# A nanobody interface with a Pseudomonas aeruginosa HEAT repeat protein

The target is a HEAT repeat domain-containing protein from Pseudomonas aeruginosa.

Target sequence: MTCENATLPEILELSPRLEDADPGVRRLALIELADLELPEALPLLVAALRGDPDPGVRGEAARLLEAWEEDAVVDALSTLSFSYPRRA

Starting nanobody sequence: EVQLLESGGGEVQPGGSLRLSCAASGFTFSTKQMSWYRQAPGKQREWVSTIFSIGVILYAESVKGRFTISRDNAKNTLYLQMSSLRAEDTAVYYCATAFKPGSSSSGPYKEYWGQGTLVTVKP

Computed backbone of the complex, before any changes:
């Protein structure tokens, strides 16, 4: 898609913050990621919703995903099922 | 202390394949996102692909469908399987990661880069 056009510095700067030990940092990184409006943001938002240990981060991911079309979210969820175990 | 050592580069003809490896040490590999970058002669370094510790994988559009990133956490090794190689893929390929040293939630992120491995796609 457009990761190369979204620019290297934005991806480079966000990647480690999305996995920071501090849930506040992760939550803010998700907001910044969503503001980029890149298709690449969608699988990361879905991964946070399904798997982040912090309920605040999961809640933020859910709120951010409301801006995306349901078909795109469903597709991302299907793709991530190979990367995440299904929730029990 | 932290080391990232790339290997697997070489010369290959257009349409060919190569597999790059990055041996990591000095940190907890399994909990860190890992990335490949490349730098062609006279160009800025560009992002190629990232694999997150949770398994999410992202690719730059220019390599999507041709390159596959993977990791082996038991061997602390990151891989890039390249296929359908083109002249524009000629570059030095680097593996990289970034994290805060230790477990601190404050302070700056530190970037860690390998020395690079050269991939040349012959005309």
């Amino acid at each position: 898609m457009t990761c190369e056009n979204a620019t290297l510095p934005e991806i480079l700067e966000l990647s480690p913050r999305l996995e920071d030990a501090d849930p506040g940092v992760r939550r803010l990184a998700l907001i910044e990621l969503a503001d980029l409006e890149l298709p690449e943001a969608l699988p990361l938002l879905v991964a946070a919703l399904r798997g982040d240990p912090d309920p605040g981060v999961r809640g933020e991911a859910a709120r951010l995903l409301e801006a995306w079309e349901e078909d795109a979210v469903v597709d991302a969820l299907s793709t991530l099922s190979f990367s995440y175990p299904r929730r029990a | 202390e932290v080391q990232l050592l790339e290997s697997g580069g070489g010369e290959v003809q257009p349409g060919g394949s190569l597999r790059l490896s990055c041996a990591a040490s000095g940190f907890t590999f399994s909990t860190k996102q890992m990335s490949w970058y490349r730098q062609a002669p006279g160009k800025q370094r560009e992002w190629v692909s990232t694999i997150f510790s949770i398994g999410v994988i992202l690719y730059a559009e220019s390599v999507k469908g041709r390159f596959t990133i993977s990791r082996d956490n038991a061997k602390n090794t990151l891989y890039l399987q390249m296929s359908s190689l083109r002249a524009e893929d000629t570059a030095v390929y680097y593996c990289a990661t970034a994290f805060k040293p230790g477990s601190s939630s404050s302070g700056p992120y530190k970037e860690y880069w390998g020395q690079g491995t050269l991939v040349t796609v012959k005309p």

Every structure and every effect on binding described here is a computational prediction, not a measurement.

## CDR3 and CDR2 at target D20 and E40

Trial 1 makes the mutation Y109F in the binder's CDR3, where the tyrosine rests against target P16 and R17 and forms a hydrogen bond with target D20. Given this mutation, the binder is predicted to bind the target worse than the starting design does. The variant cannot be placed reliably on the target, so its contacts are unknown. Phenylalanine keeps the ring but lacks the hydroxyl, which suggests that the bond to D20 matters. The starting design remains the running best.

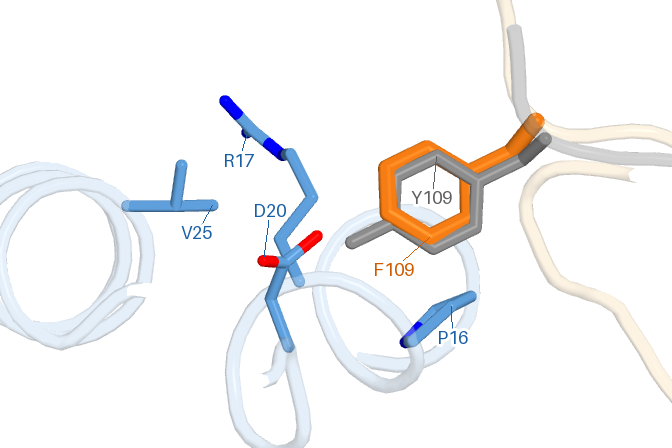
Y109F beside target P16, R17, D20 and V25, with the old side chain in gray, the new one in orange and the target's residues in blue. Only one of the repeated predictions is pictured each time, with dashes for its possible hydrogen bonds; only those that persist from model to model count as bonds in the text.

Trial 2 makes L58M in CDR2, replacing a leucine that lies against target E40. With methionine here, the computed affinity is about the same, and the mutation is not kept. The binder shifts on the target, and M58 meets target L33 and L44 instead. A flexible hydrophobic side chain seems able to trade one patch of contact for another of similar worth.

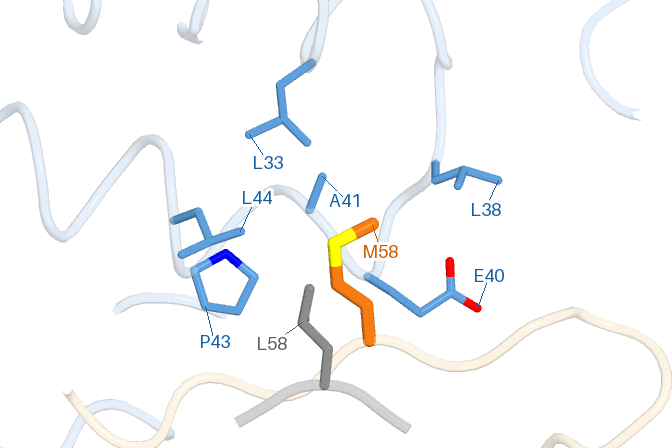
L58M with nearby target residues, including L33, E40, P43 and L44.

Trial 3 makes F99S, at a CDR3 position that has no consistent contact with the target. Relative to the running best, the modelled interaction is weaker, so F99 stays. No dependable bound arrangement emerges, and direct contacts do not explain the loss. One possibility is that the ring supports the shape of CDR3, positioning its neighbours A98 and K100, which do touch the target.

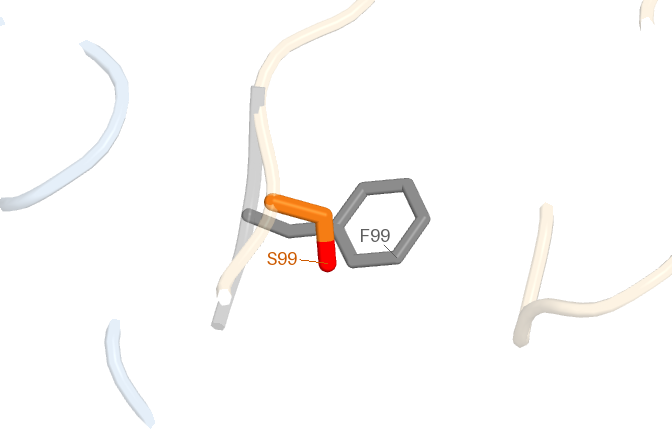
F99S in the binder, with no target residue near enough to be drawn.

## CDR1 and CDR2 along the target's helices

Trial 4 makes Q33L in CDR1. The glutamine sits against target S15 and has a backbone hydrogen bond with target E19. Bearing leucine, the binder is expected to bind with much the same strength, and Q33 is retained. The binder settles a little differently, with the leucine keeping both interactions and also reaching target P16. The backbone bond appears not to need glutamine, and the added contact brings no evident gain.

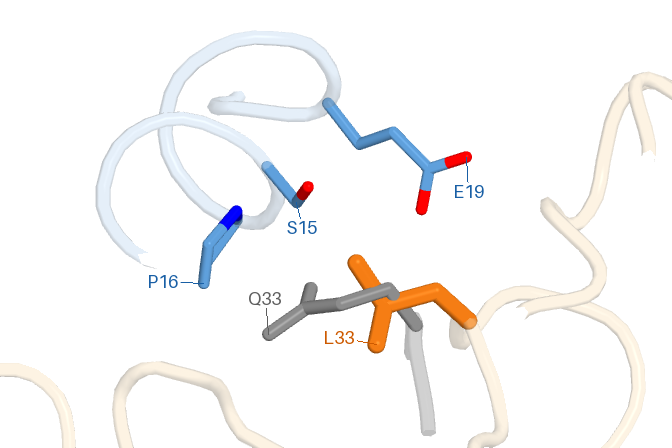
Q33L beside target S15, P16 and E19.

Trial 5 makes L58V, changing the CDR2 leucine that touches target E40. Predicted affinity is reduced, and the mutation is dropped. The variant's position on the target is uncertain. Valine is shorter than leucine or methionine and branches next to the backbone, so it may fail to reach the surface that both longer residues can touch.

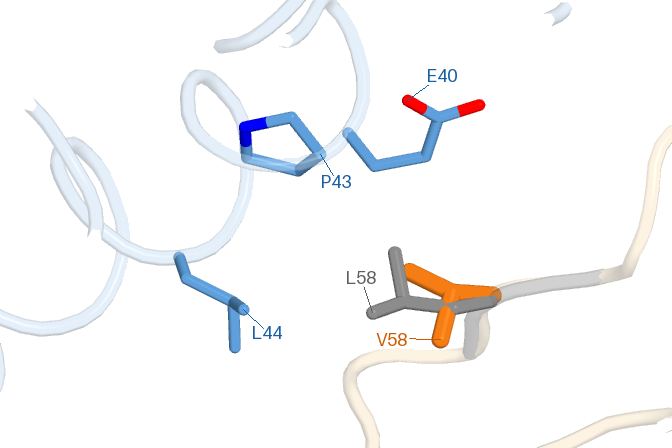
L58V laid onto the earlier design's pose, with target E40, P43 and L44.

Trial 6 makes F52D in CDR2, where the phenylalanine lies among target S15, E19 and L44. If the binder is given aspartate here, it is expected to bind worse, so the running best stands. No trustworthy placement is found for the variant. The mutation removes a broad nonpolar surface that spans two helical stretches of the target and would put a negative charge near target E19. Either could account for the loss.

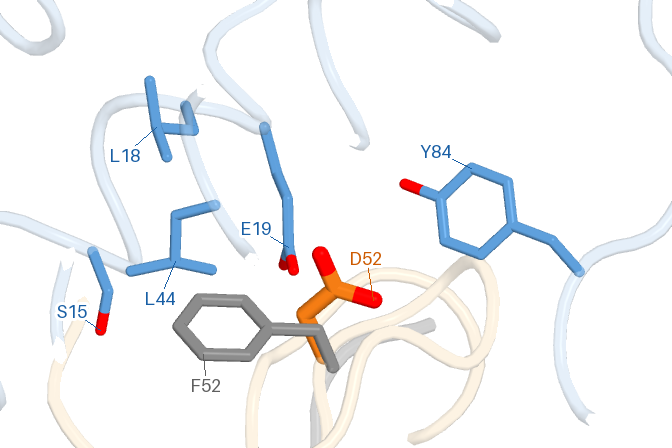
F52D with target S15, L18, E19, L44 and Y84.

## CDR3 around target P16, R17 and D20

Trial 7 makes Y109L, replacing the tyrosine that covers target P16 and R17 and bonds to target D20. Where this mutation is made, the predicted affinity slips, and the tyrosine stays. The complex is too uncertain to assign new contacts. Leucine has neither a flat ring nor a hydroxyl, so hydrophobic bulk alone appears insufficient here.

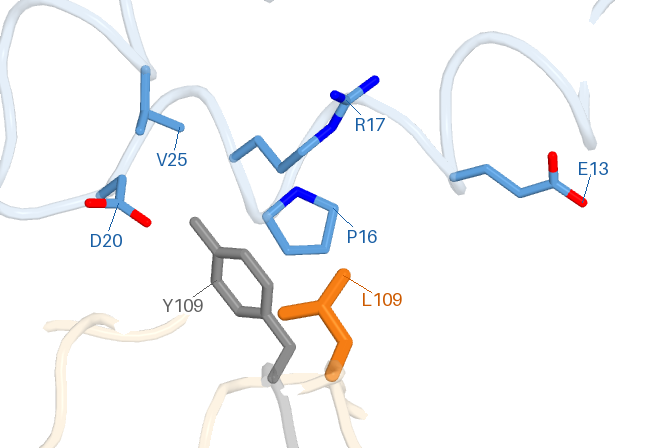
Y109L with target E13, P16, R17, D20 and V25.

Trial 8 makes K100R in CDR3. The lysine forms a salt bridge with D20, which lies in a loop of the target. Compared with the running best, the mutation makes the modelled interaction stronger. Arginine keeps the salt bridge while the binder's placement shifts. Its flat guanidinium group offers more hydrogen bond donors than lysine's amine and may pair with the carboxylate in a better geometry. K100R is carried forward in the new running best.

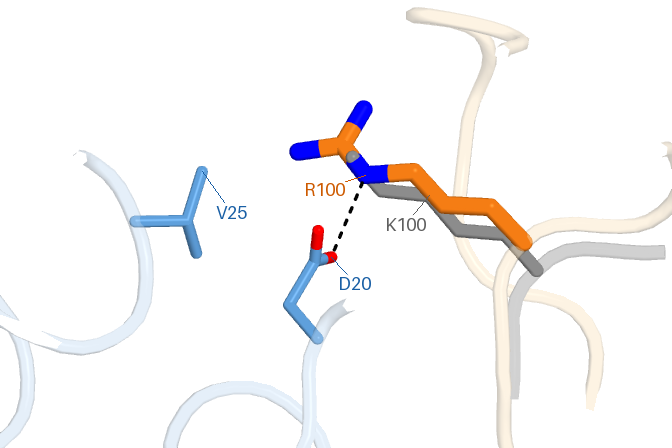
K100R beside target D20 and V25.

## CDR2 against target P43, L44 and A47

Trial 9 combines I54M and V56M in CDR2. Binder I54 touches target A47, and binder V56 rests on target P43 and L44. With both methionines, the binder is predicted to bind far less strongly than the running best, and neither is kept. It finds no well-defined position on the target. Two long, flexible side chains may fit this helical surface poorly compared with compact, branched ones, but the trial cannot show which mutation is responsible.

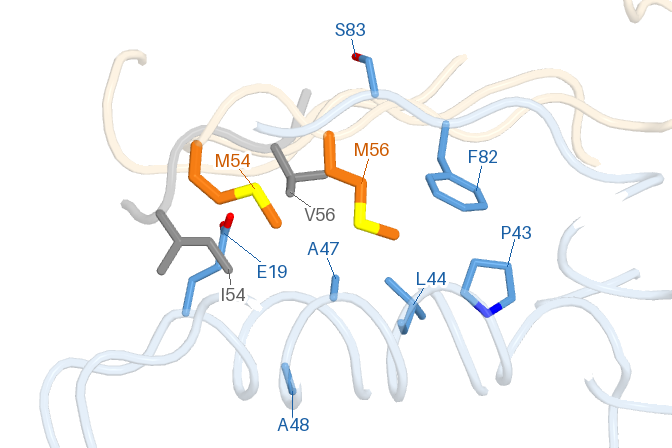
I54M and V56M with surrounding target residues, including E19, P43, L44 and A47.

Trial 10 makes F52R, replacing the ring that contacts target S15, E19 and L44. Computed affinity is severely compromised, so F52 stays. There is no reliable complex from which to read the arginine's contacts. A positive charge might seem a match for target E19, yet both arginine and aspartate lose ground here. The likelier shared cause is the loss of aromatic packing, together with the cost of putting a charge in its place.

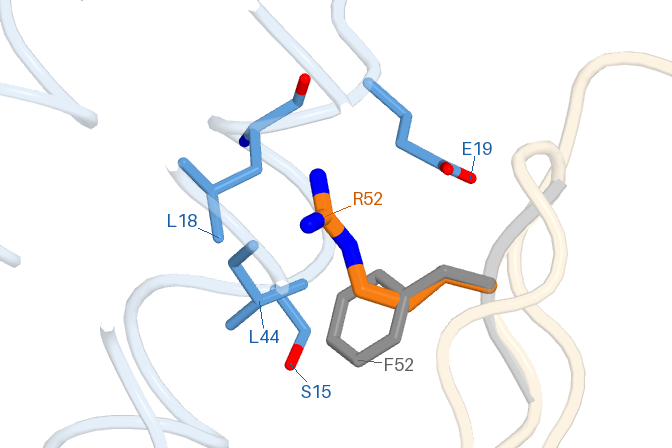
F52R overlaid on the earlier design's pose, with target S15, L18, E19 and L44.

## The CDR3 partners of target D20

Trial 11 combines R100G and Y109L. Binder R100 makes the salt bridge to target D20, while Y109 bonds to that same aspartate and lies against target P16 and R17. Given both mutations, the binder is predicted to bind far worse, and the pair is discarded. Its placement is unresolved, plausibly because both side chains that hold D20 are gone, and glycine may also loosen the loop. Y109L is already unfavorable in trial 7, on a different background, so the share due to R100G is unclear.

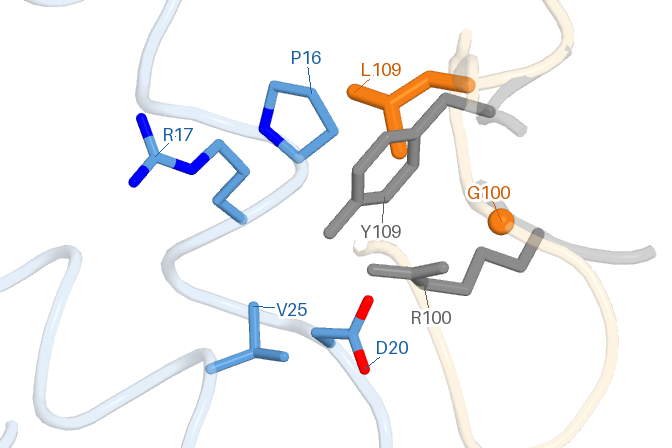
R100G and Y109L laid onto the earlier design's pose, with target P16, R17, D20 and V25.

Trial 12 makes Y109N, again at the tyrosine that engages target P16, R17 and D20. With asparagine in place, the modelled affinity falls steeply, and the running best is unchanged. No convincing bound structure results. Asparagine can form hydrogen bonds, but it is probably too short to reach D20 while covering P16 and R17. Together with the phenylalanine and leucine variants, this suggests that the position needs both the ring and the hydroxyl at its tip.

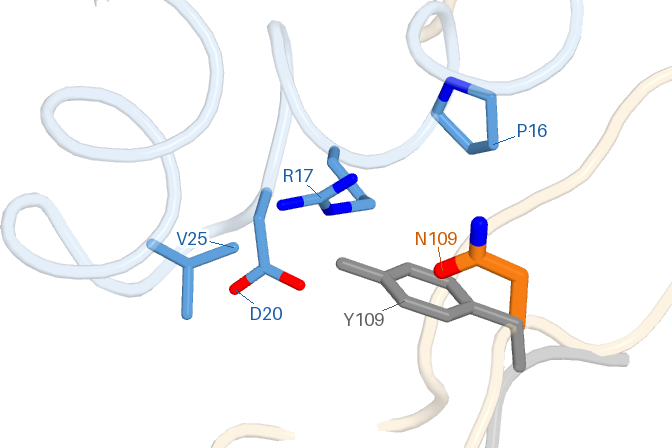
Y109N overlaid on the earlier design's pose, with target P16, R17, D20 and V25.

## CDR2 and CDR1 around target E19

Trial 13 combines S53T and V56I in CDR2. Binder S53 holds target E19 through backbone and side-chain hydrogen bonding, and V56 lies against target P43 and L44. Relative to the running best, the pair makes the predicted interaction much weaker, and both original residues stay. The variant cannot be positioned with confidence. Each mutation adds only one carbon, so this part of the interface may have little spare room, although the two effects cannot be separated.

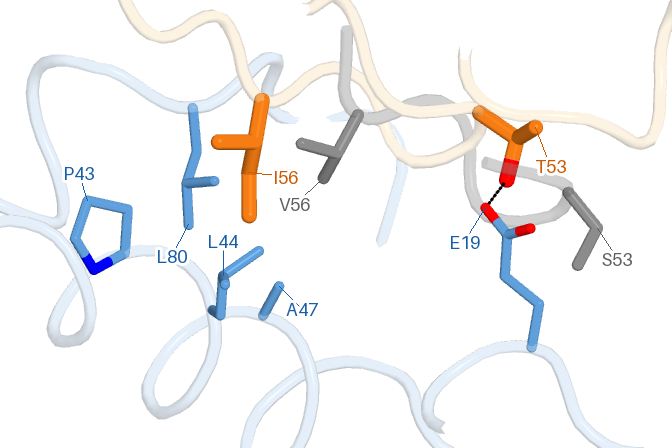
S53T and V56I with target E19, P43, L44, A47 and L80.

Trial 14 makes K32L in CDR1, where the lysine only grazes target E19. Bearing this mutation, the binder is predicted to bind more strongly. Its placement shifts, but the leucine's contact with E19 is just as marginal, so the contacts do not explain the gain. Leucine may favor a CDR1 conformation that seats neighbouring residues better. K32L joins K100R in the running best.

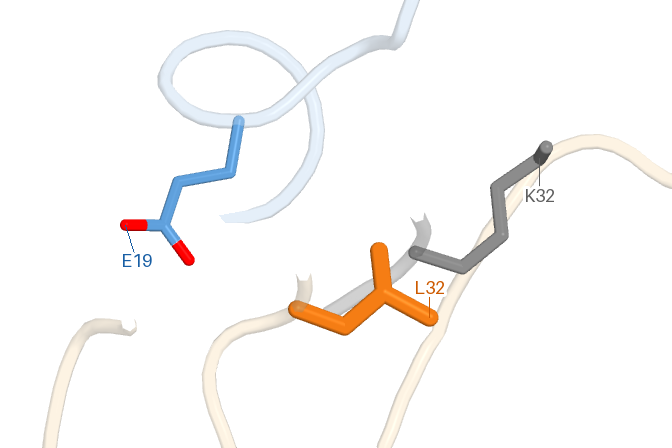
K32L beside target E19.

## CDR3 at target P16, and CDR2 at target A47 and E40

Trial 15 makes A98S in CDR3, where the alanine sits against target P16. Predicted affinity is essentially unaltered, and the running best stays as it is. Serine keeps the contact with P16. It is probably small enough to occupy the same space, and its hydroxyl gains no evident partner on the target.

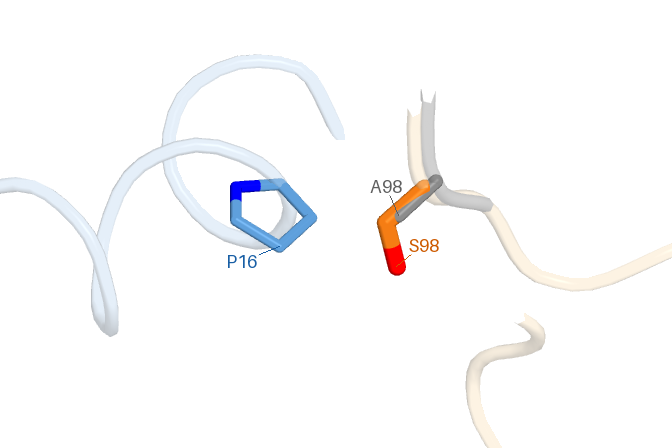
A98S beside target P16.

Trial 16 combines I54T with A98S. In the running best, I54 touches target A47 and has a backbone hydrogen bond with target E19, while A98 rests on target P16. If the binder is given both mutations, it is expected to bind better. T54 still touches A47, though the backbone bond is no longer seen, and S98 still touches P16.

Because A98S alone makes little difference, the gain points to I54T, either by itself or in concert with the serine. The contacts offer no clear cause, but threonine keeps isoleucine's branching in a smaller, more polar form that may sit more comfortably here. Both mutations are carried forward.

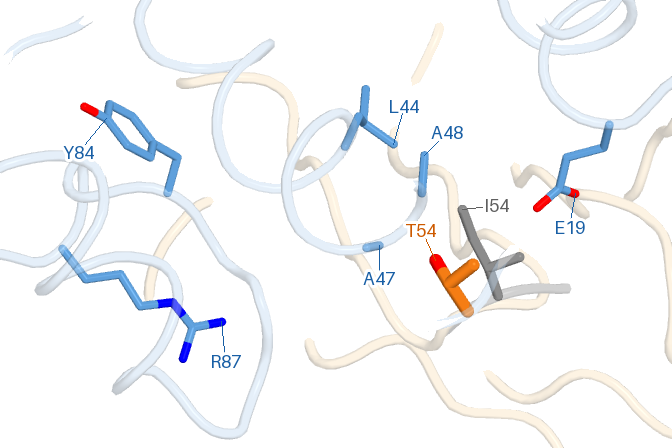
I54T with nearby target residues, including E19, L44, A47 and A48.

Trial 17 makes L58M on this updated running best, whose leucine still lies against target E40. Where the mutation is made, the computed affinity is roughly preserved, and L58 is retained. This time methionine keeps the E40 contact and also reaches target I11. As in trial 2, the position seems to accept a longer hydrophobic side chain without benefiting from it.

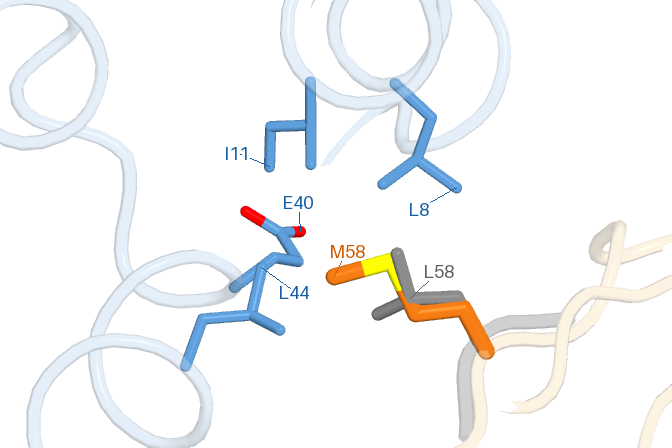
L58M with target L8, I11, E40 and L44.

## The whole interface

The best design overall comes from trial 16 and carries K32L, I54T, A98S and K100R. It is predicted to bind far better than the starting design, and its interface is modelled with confidence.

Final nanobody sequence: EVQLLESGGGEVQPGGSLRLSCAASGFTFSTLQMSWYRQAPGKQREWVSTIFSTGVILYAESVKGRFTISRDNAKNTLYLQMSSLRAEDTAVYYCATSFRPGSSSSGPYKEYWGQGTLVTVKP

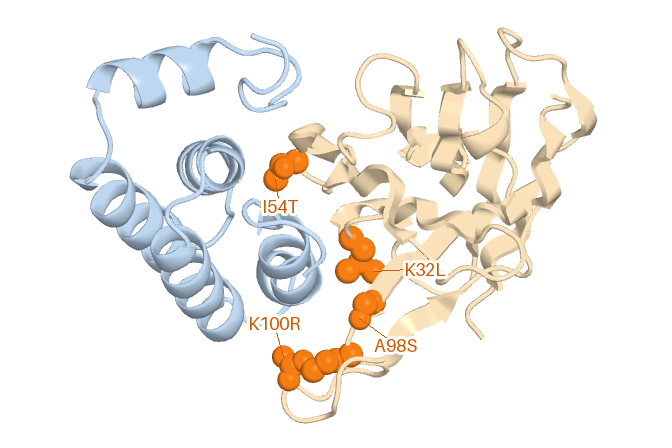
The whole final complex, with the target in pale blue, the binder in pale orange and the side chains that differ from the start as orange spheres.

The predictions favor a binder that holds target D20 from two CDR3 positions. Arginine is preferred to lysine for the salt bridge at binder position 100. Tyrosine at 109 supplies a hydrogen bond and a ring against target P16 and R17, a combination that phenylalanine, leucine and asparagine do not replace. Either alanine or serine serves at 98, and phenylalanine is favored over serine at 99 despite having no steady contact of its own.

Along the target's helices, the predictions favor an aromatic residue at binder position 52 with compact side chains beside it: S53 bonding to target E19, T54 against target A47 (tested only together with S98), and V56 against target P43 and L44. Binder position 58 takes a hydrophobic residue with the reach of leucine or methionine. In CDR1, leucine is preferred to lysine at 32, and either glutamine or leucine at 33 keeps the backbone bond with target E19. The binder's framework W47 lies against target L8 and L12, though no trial tests its contribution.

The changes to avoid, according to the predictions, are a charged residue at binder position 52, paired enlargements at 53 and 56 or paired methionines at 54 and 56, a side chain as short as valine at 58, and the removal of the polar groups that engage target D20.